Reshaping a helical minibinder against a GntR family domain

The target was a domain of a GntR family transcriptional regulator from Pseudomonadota. Its site was built from helices, loops and a little strand, and mixed aromatic and aliphatic side chains with charged ones.

Target sequence: MVAAPQLAANLTNMKLMSGGVTSELFEQIVYRMLSEGSYAKHRKRMVQRLMEAGGRVEQWLRRCGCELPMAFEGGMFIWARLPPGVNGELLAQEALKRSMVLAPGTLFGYDPAHRDLMRFNVAHSDEPRVQRVFEALLVQAVRAA

Starting binder: MRSPSEKRHKEELRKQPRPAIAELQDILDAIDDSDDDDEVVDDLWKLIGIIHALEVLIKQLQK

Modelled complex:
């Protein structure tokens, strides 16, 4: 189990090393902070908050015209299929210009089936500013398709 | 073929996680300093969002 000061030291070193951290590592860091460490007493509140936010994000994505291959049943991520014709890589590039980081499915494997998928972080996506920017970018991408 | 603009672009991409790491350090310090459970929960929530940004930027740099 990684204690909070050790967690902070490990994350700080990433700004110097940047190339070795995976999505599995980040998930494990958050999981251990909430399950076994100094922050374990907050676990139930964080899980409940994730469940509630995930429900809101799921409904929002469907209103945007995305399809969800799997219903949200908990966790920090939701996978959604973008509307037909929308290029997730280009959408992510445009979002970065507005300081918003999106995760197109092509970052997570070589399978062509991932091309029209995007992974949404529940905490990040449950923000009105993030939703407004994504909606605007999506409208532009659909019109350009 | 390694043009100067491609080298500069790669170098700029390697710098993109830097502000997010600094913000992450600030949030971790705030959590360690806080006696207020509601503040800690709010900061842990922000942490999840910042880790999202770092994960994605690192994957783009590895691509």

The binder had 63 residues and two helices, with the second lying along the site. Every structure and every effect on binding described here was computed, and none was measured. Each trial added mutations to the best design so far, called the parent.

Trial 1 combined Q25->K and L47->K, and was predicted to impair binding severely. Binder Q25, in the first helix, had only grazed target K15, while L47, in the second, had rested against target M33. The variant could not be placed reliably. Putting charges beside a lysine and a nonpolar methionine may have been costly, but their effects could not be separated.

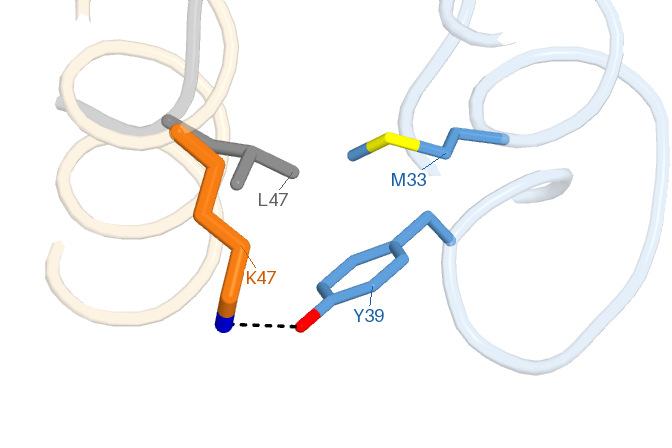
L47->K near target M33 and Y39, with the old side chain in gray, the new one in orange and target residues in blue. In every panel, a dashed line is a polar contact in that particular model; the text follows the consensus of the predictions, so the two can differ.

In trial 2, Q16->E and L28->H were predicted to impair binding. Both lay in the first helix, where Q16 had brushed target L96, and L28 target L11 and M33. The resulting pose was uncertain, and such faint contacts did little to explain the loss.

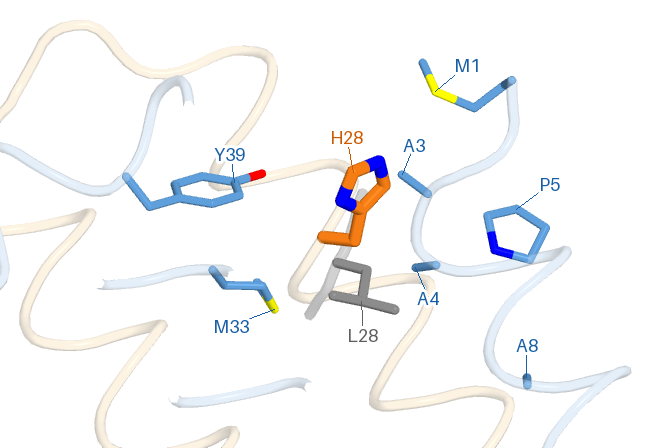
L28->H with target A4, A8, M33 and Y39.

Trial 3 made W45->Y and L54->S, with a large predicted impairment. Binder W45 had spread its rings across target M46, R49, L50, A53 and A123, and L54 had leaned on target F26. No dependable pose emerged. Both replacements were smaller and more polar, so they probably covered these surfaces less well.

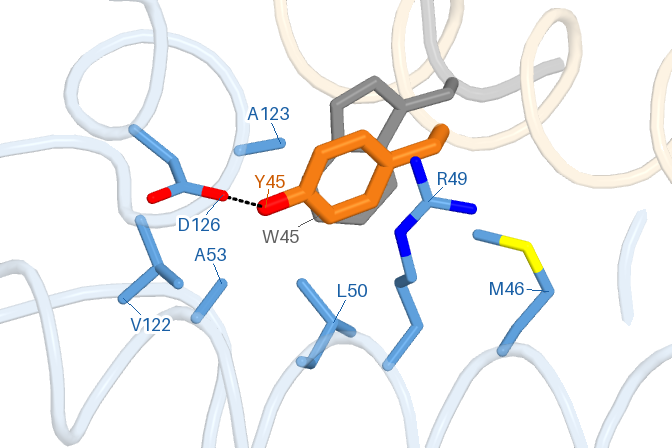
W45->Y among target M46, R49, L50, A53 and A123.

I21->D and I51->Y, in trial 4, were predicted to impair binding greatly. Binder I21 had only skirted target K15, whereas I51 had sat against target F26. The complex was too uncertain to interpret. Tyrosine may have crowded F26, or aspartate may have unsettled the first helix.

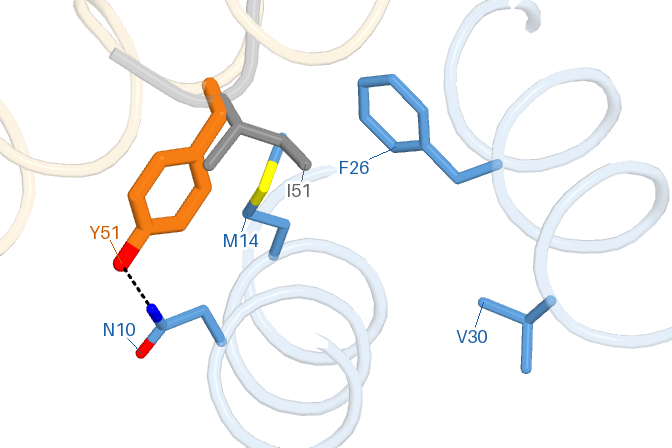
I51->Y beside target F26 and V30.

Trial 5 paired L54->F with K59->S and was predicted to impair binding. The phenylalanine still met target F26. Binder K59 had reached target L107 and F108, but serine reached only L107, where binder V56 also took over from Q60. Lysine's long carbon chain can act as a packing surface, and shortening it plausibly contributed.

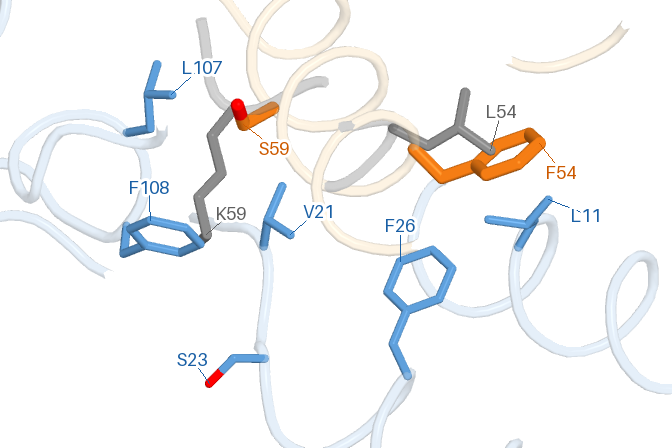
K59->S and L54->F with target F26, L107 and F108.

Trial 6 brought L28->I and H52->D, which were predicted to improve binding. Binder H52, in the middle of the second helix, had hydrogen bonded to the backbone of target V101 and touched N121 and H124. Aspartate instead lay against target F77 and N121 and formed a salt bridge with R119. Binder I28 settled on target A4 and L7, while L47 left target M33. The new charge pair was an appealing explanation, though isoleucine may have shared the credit. Both mutations entered the parent.

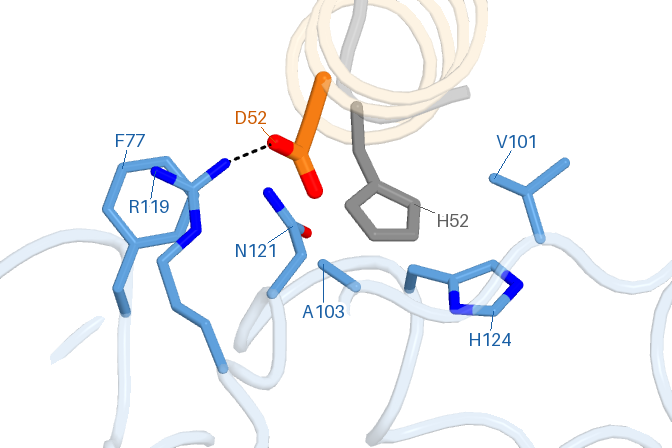
H52->D with target F77, V101, R119, N121 and H124.

For trial 7, I21->M with V41->F, the prediction was a severe impairment. Binder I21 had no lasting target contact, but V41, early in the second helix, had nestled against target H42 and R45. The variant found no trustworthy placement, perhaps because a rigid ring was too large for that space.

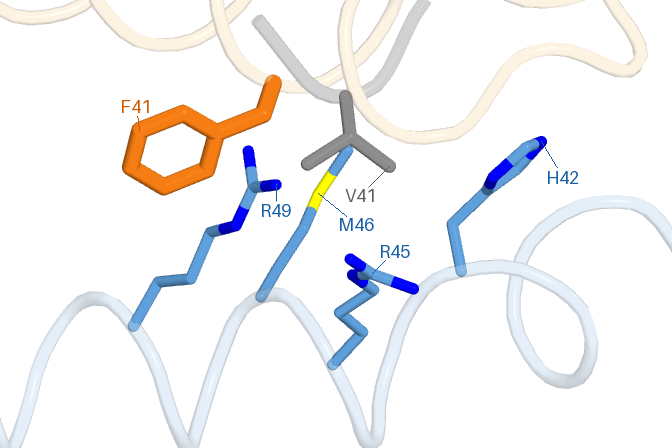
V41->F beside target H42, R45, M46 and R49.

G49->I and I51->L were predicted to improve binding in trial 8. Glycine had hardly reached the target, whereas isoleucine packed against target A123 and H124. Binder L51 kept target F26 but let go of V30. Target N121 gained hydrogen bonds from binder D52 and the backbone of I48, although I48 lost target A123 and W45 lost target M46. Replacing glycine probably filled a gap and steadied the helix, but its share was not isolated. Both mutations were carried forward.

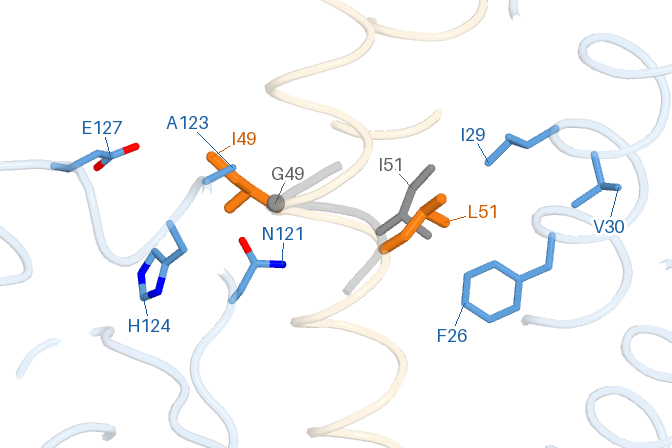
I51->L and G49->I with target F26, V30, A123 and H124.

Trial 9 introduced E12->R and L13->I, and was predicted to impair binding. In the parent, both positions rested on target L96. Neither replacement did, and binder H9 and Q16 also slipped from target Q93 and L96, respectively. Binder D32 gained a hydrogen bond to target Y39 as L44 left it. The first helix appeared to have lost a useful foothold.

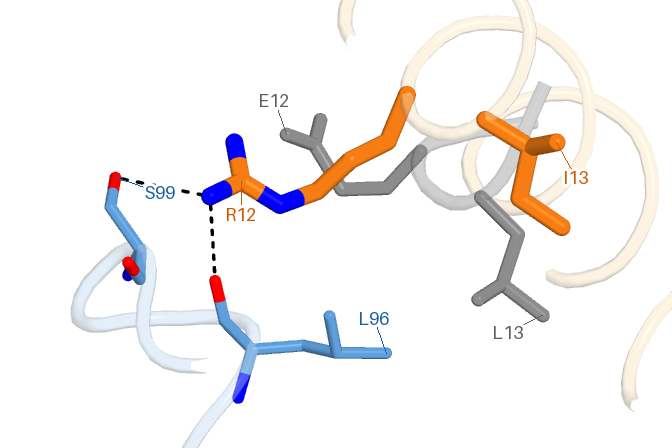
E12->R and L13->I near target L96 and S99.

A large impairment of binding was predicted for D38->W and D52->T in trial 10. Binder D38 had formed a salt bridge with target R45, and D52 another with target R119, alongside its hydrogen bond to N121. No reliable pose remained. Removing both acids presumably left the arginines without partners, though tryptophan's bulk could also have mattered.

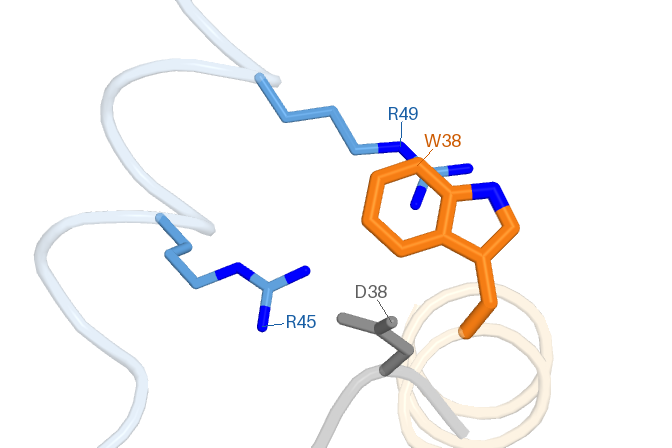
D38->W near target R45 and R49, with the variant laid onto the earlier design's pose.

Trial 11, L24->K with D42->N, was predicted to impair binding. Binder position 24 had no steady target contact before or after. At position 42, a salt bridge to target R49 became a hydrogen bond from a neutral amide, probably a weaker attraction. Binder V41 and W45 gained target M46, but H9, E12 and L13 came away from the target's Q93 and L96 patch, so the cost may not have been purely local.

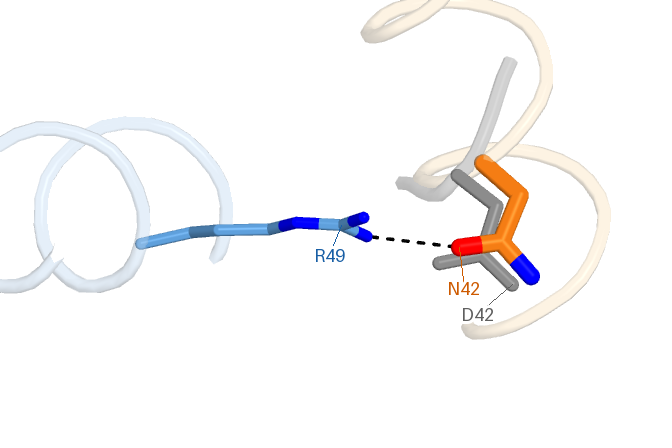
D42->N facing target R49.

In trial 12, the binder mutations I49->M and A53->V were predicted to impair binding. Methionine still touched target A123 and H124, and valine, like alanine, touched target V101. Binder D52 lost its hydrogen bond to target N121, while D32 gained one to target Y39. A small shift around D52 may have been responsible, but the largely unchanged contacts left the cause open.

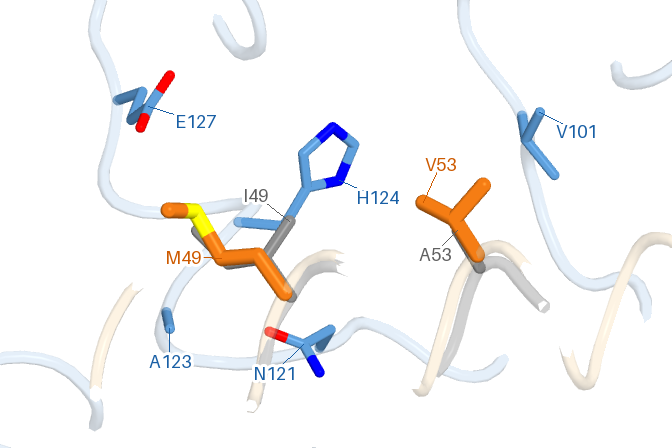
I49->M and A53->V with target V101, N121, A123 and H124.

H9->R and I58->E followed in trial 13, with impaired binding predicted. Binder H9 had lain on target Q93; arginine found no steady partner, and E12, L13 and Q16 all left target L96. Glutamate at 58 merely skimmed target G19, G20 and T22, where isoleucine had held no firm contact. Binder D37 gained a hydrogen bond to target H42 and a salt bridge to R45, apparently too little to compensate.

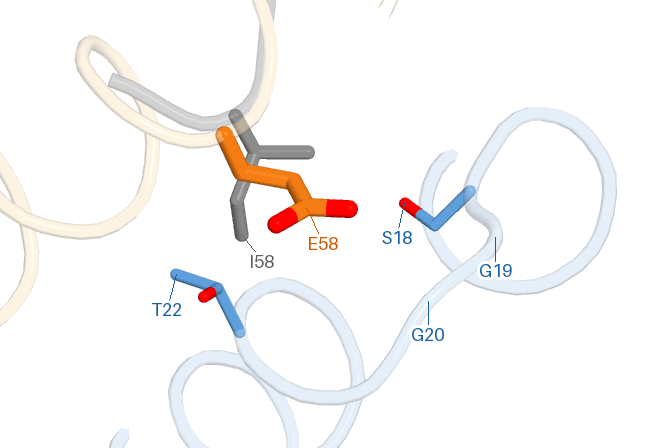
I58->E near target S18, G19, G20 and T22.

Trial 14 made V40->I and A53->L in the binder, a pair predicted to improve binding. Position 40 stayed on target H42 and position 53 on target V101, while the backbone hydrogen bond from binder I48 to target N121 disappeared. The contacts alone did not explain the gain. Larger aliphatic side chains may have fitted more snugly, and leucine suits a helix better than the valine tried earlier. Both mutations joined the parent.

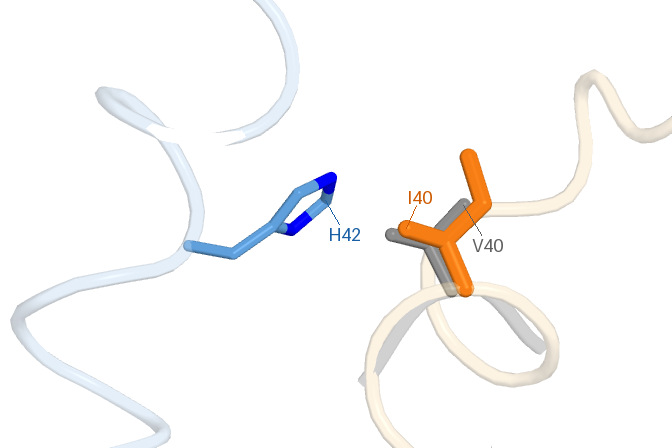
V40->I against target H42.

With Q25->A and D32->Q, trial 15 was predicted to leave binding essentially unchanged. Neither first-helix position held the target steadily before or after, which fitted their apparent tolerance. Binder I48 regained its backbone hydrogen bond to target N121, and L44 lost target Y39. The parent was retained.

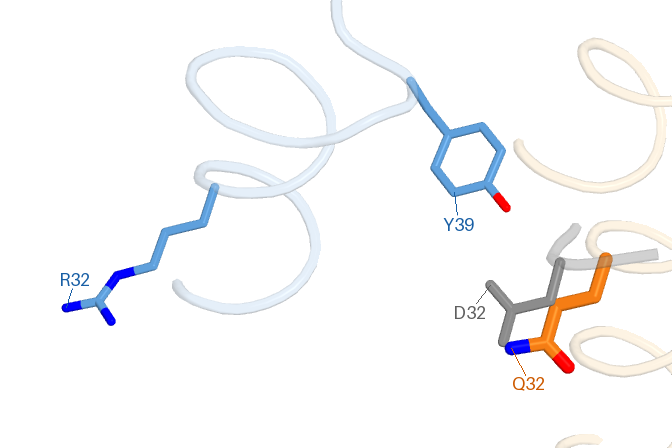
D32->Q near target R32 and Y39.

Trial 16 tested H9->S and V41->E, which were predicted to impair binding. Glutamate kept valine's contacts and added a hydrogen bond to target H42, a salt bridge to R45 and packing on M46. Serine, however, lost histidine's hold on target Q93 and L96, and binder E12, L13 and Q16 left L96 too. As with arginine at position 9, the release of the first helix may have outweighed gains elsewhere.

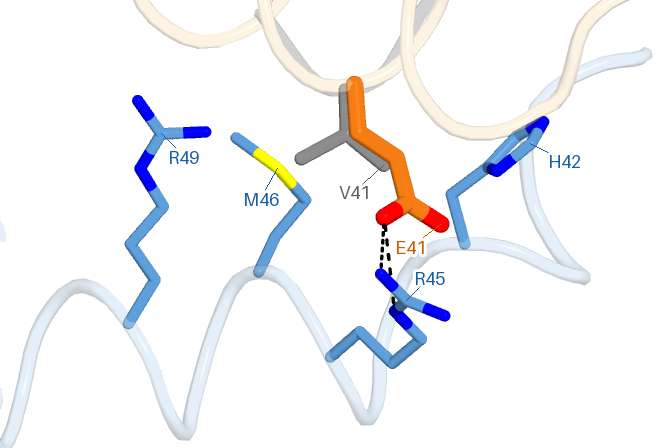
V41->E among target H42, R45, M46 and R49.

Q16->E and E55->Y, in trial 17, were predicted to impair binding. Binder position 16 stayed on target L96, although H9 lost that contact. E55 had only been loosely near target V21 and R119; tyrosine packed on target V21 and F26 and hydrogen bonded to the V21 backbone. These added contacts did not explain the decline. Q16->E had also featured in trial 2's predicted loss, but was never tested alone.

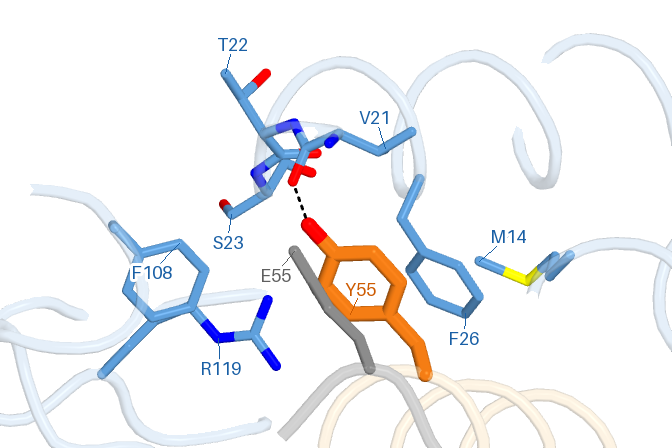
E55->Y with target V21, F26 and R119.

The best design was therefore that of trial 14, carrying L28->I, V40->I, G49->I, I51->L, H52->D and A53->L. It had a confidently modelled interface and was predicted to improve binding greatly over the start.

Final binder: MRSPSEKRHKEELRKQPRPAIAELQDIIDAIDDSDDDDEIVDDLWKLIIILDLLEVLIKQLQK

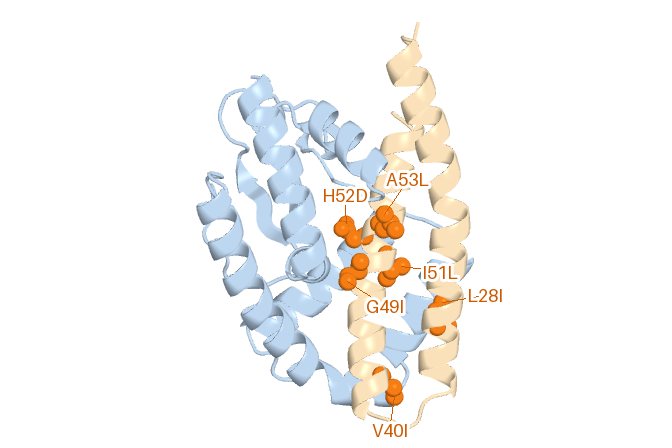
The final complex, with the target in pale blue, the binder in pale orange and side chains that differ from the start as orange spheres.

Since mutations came in pairs, preferences at single positions remained inferences. The predictions favored a second helix with a largely nonpolar face: binder I40, V41 and L44 around target H42, W45 across target R49 and L50, L47 on target M33, and I49 on target A123 and H124. Further along, they favored leucines at 51 and 54 against target F26, leucine at 53 against target V101, and the long K59 over target L107 and F108. Acids at binder 38, 42 and 52 matched target R45, R49 and R119, while H9, E12, L13 and Q16 held the first helix against the target's L96 patch.

The predictions disfavored variants that neutralized those acids, put aromatic rings at 41 or 51, made 45, 47 or 54 more polar, or loosened the first helix, even when new contacts appeared elsewhere.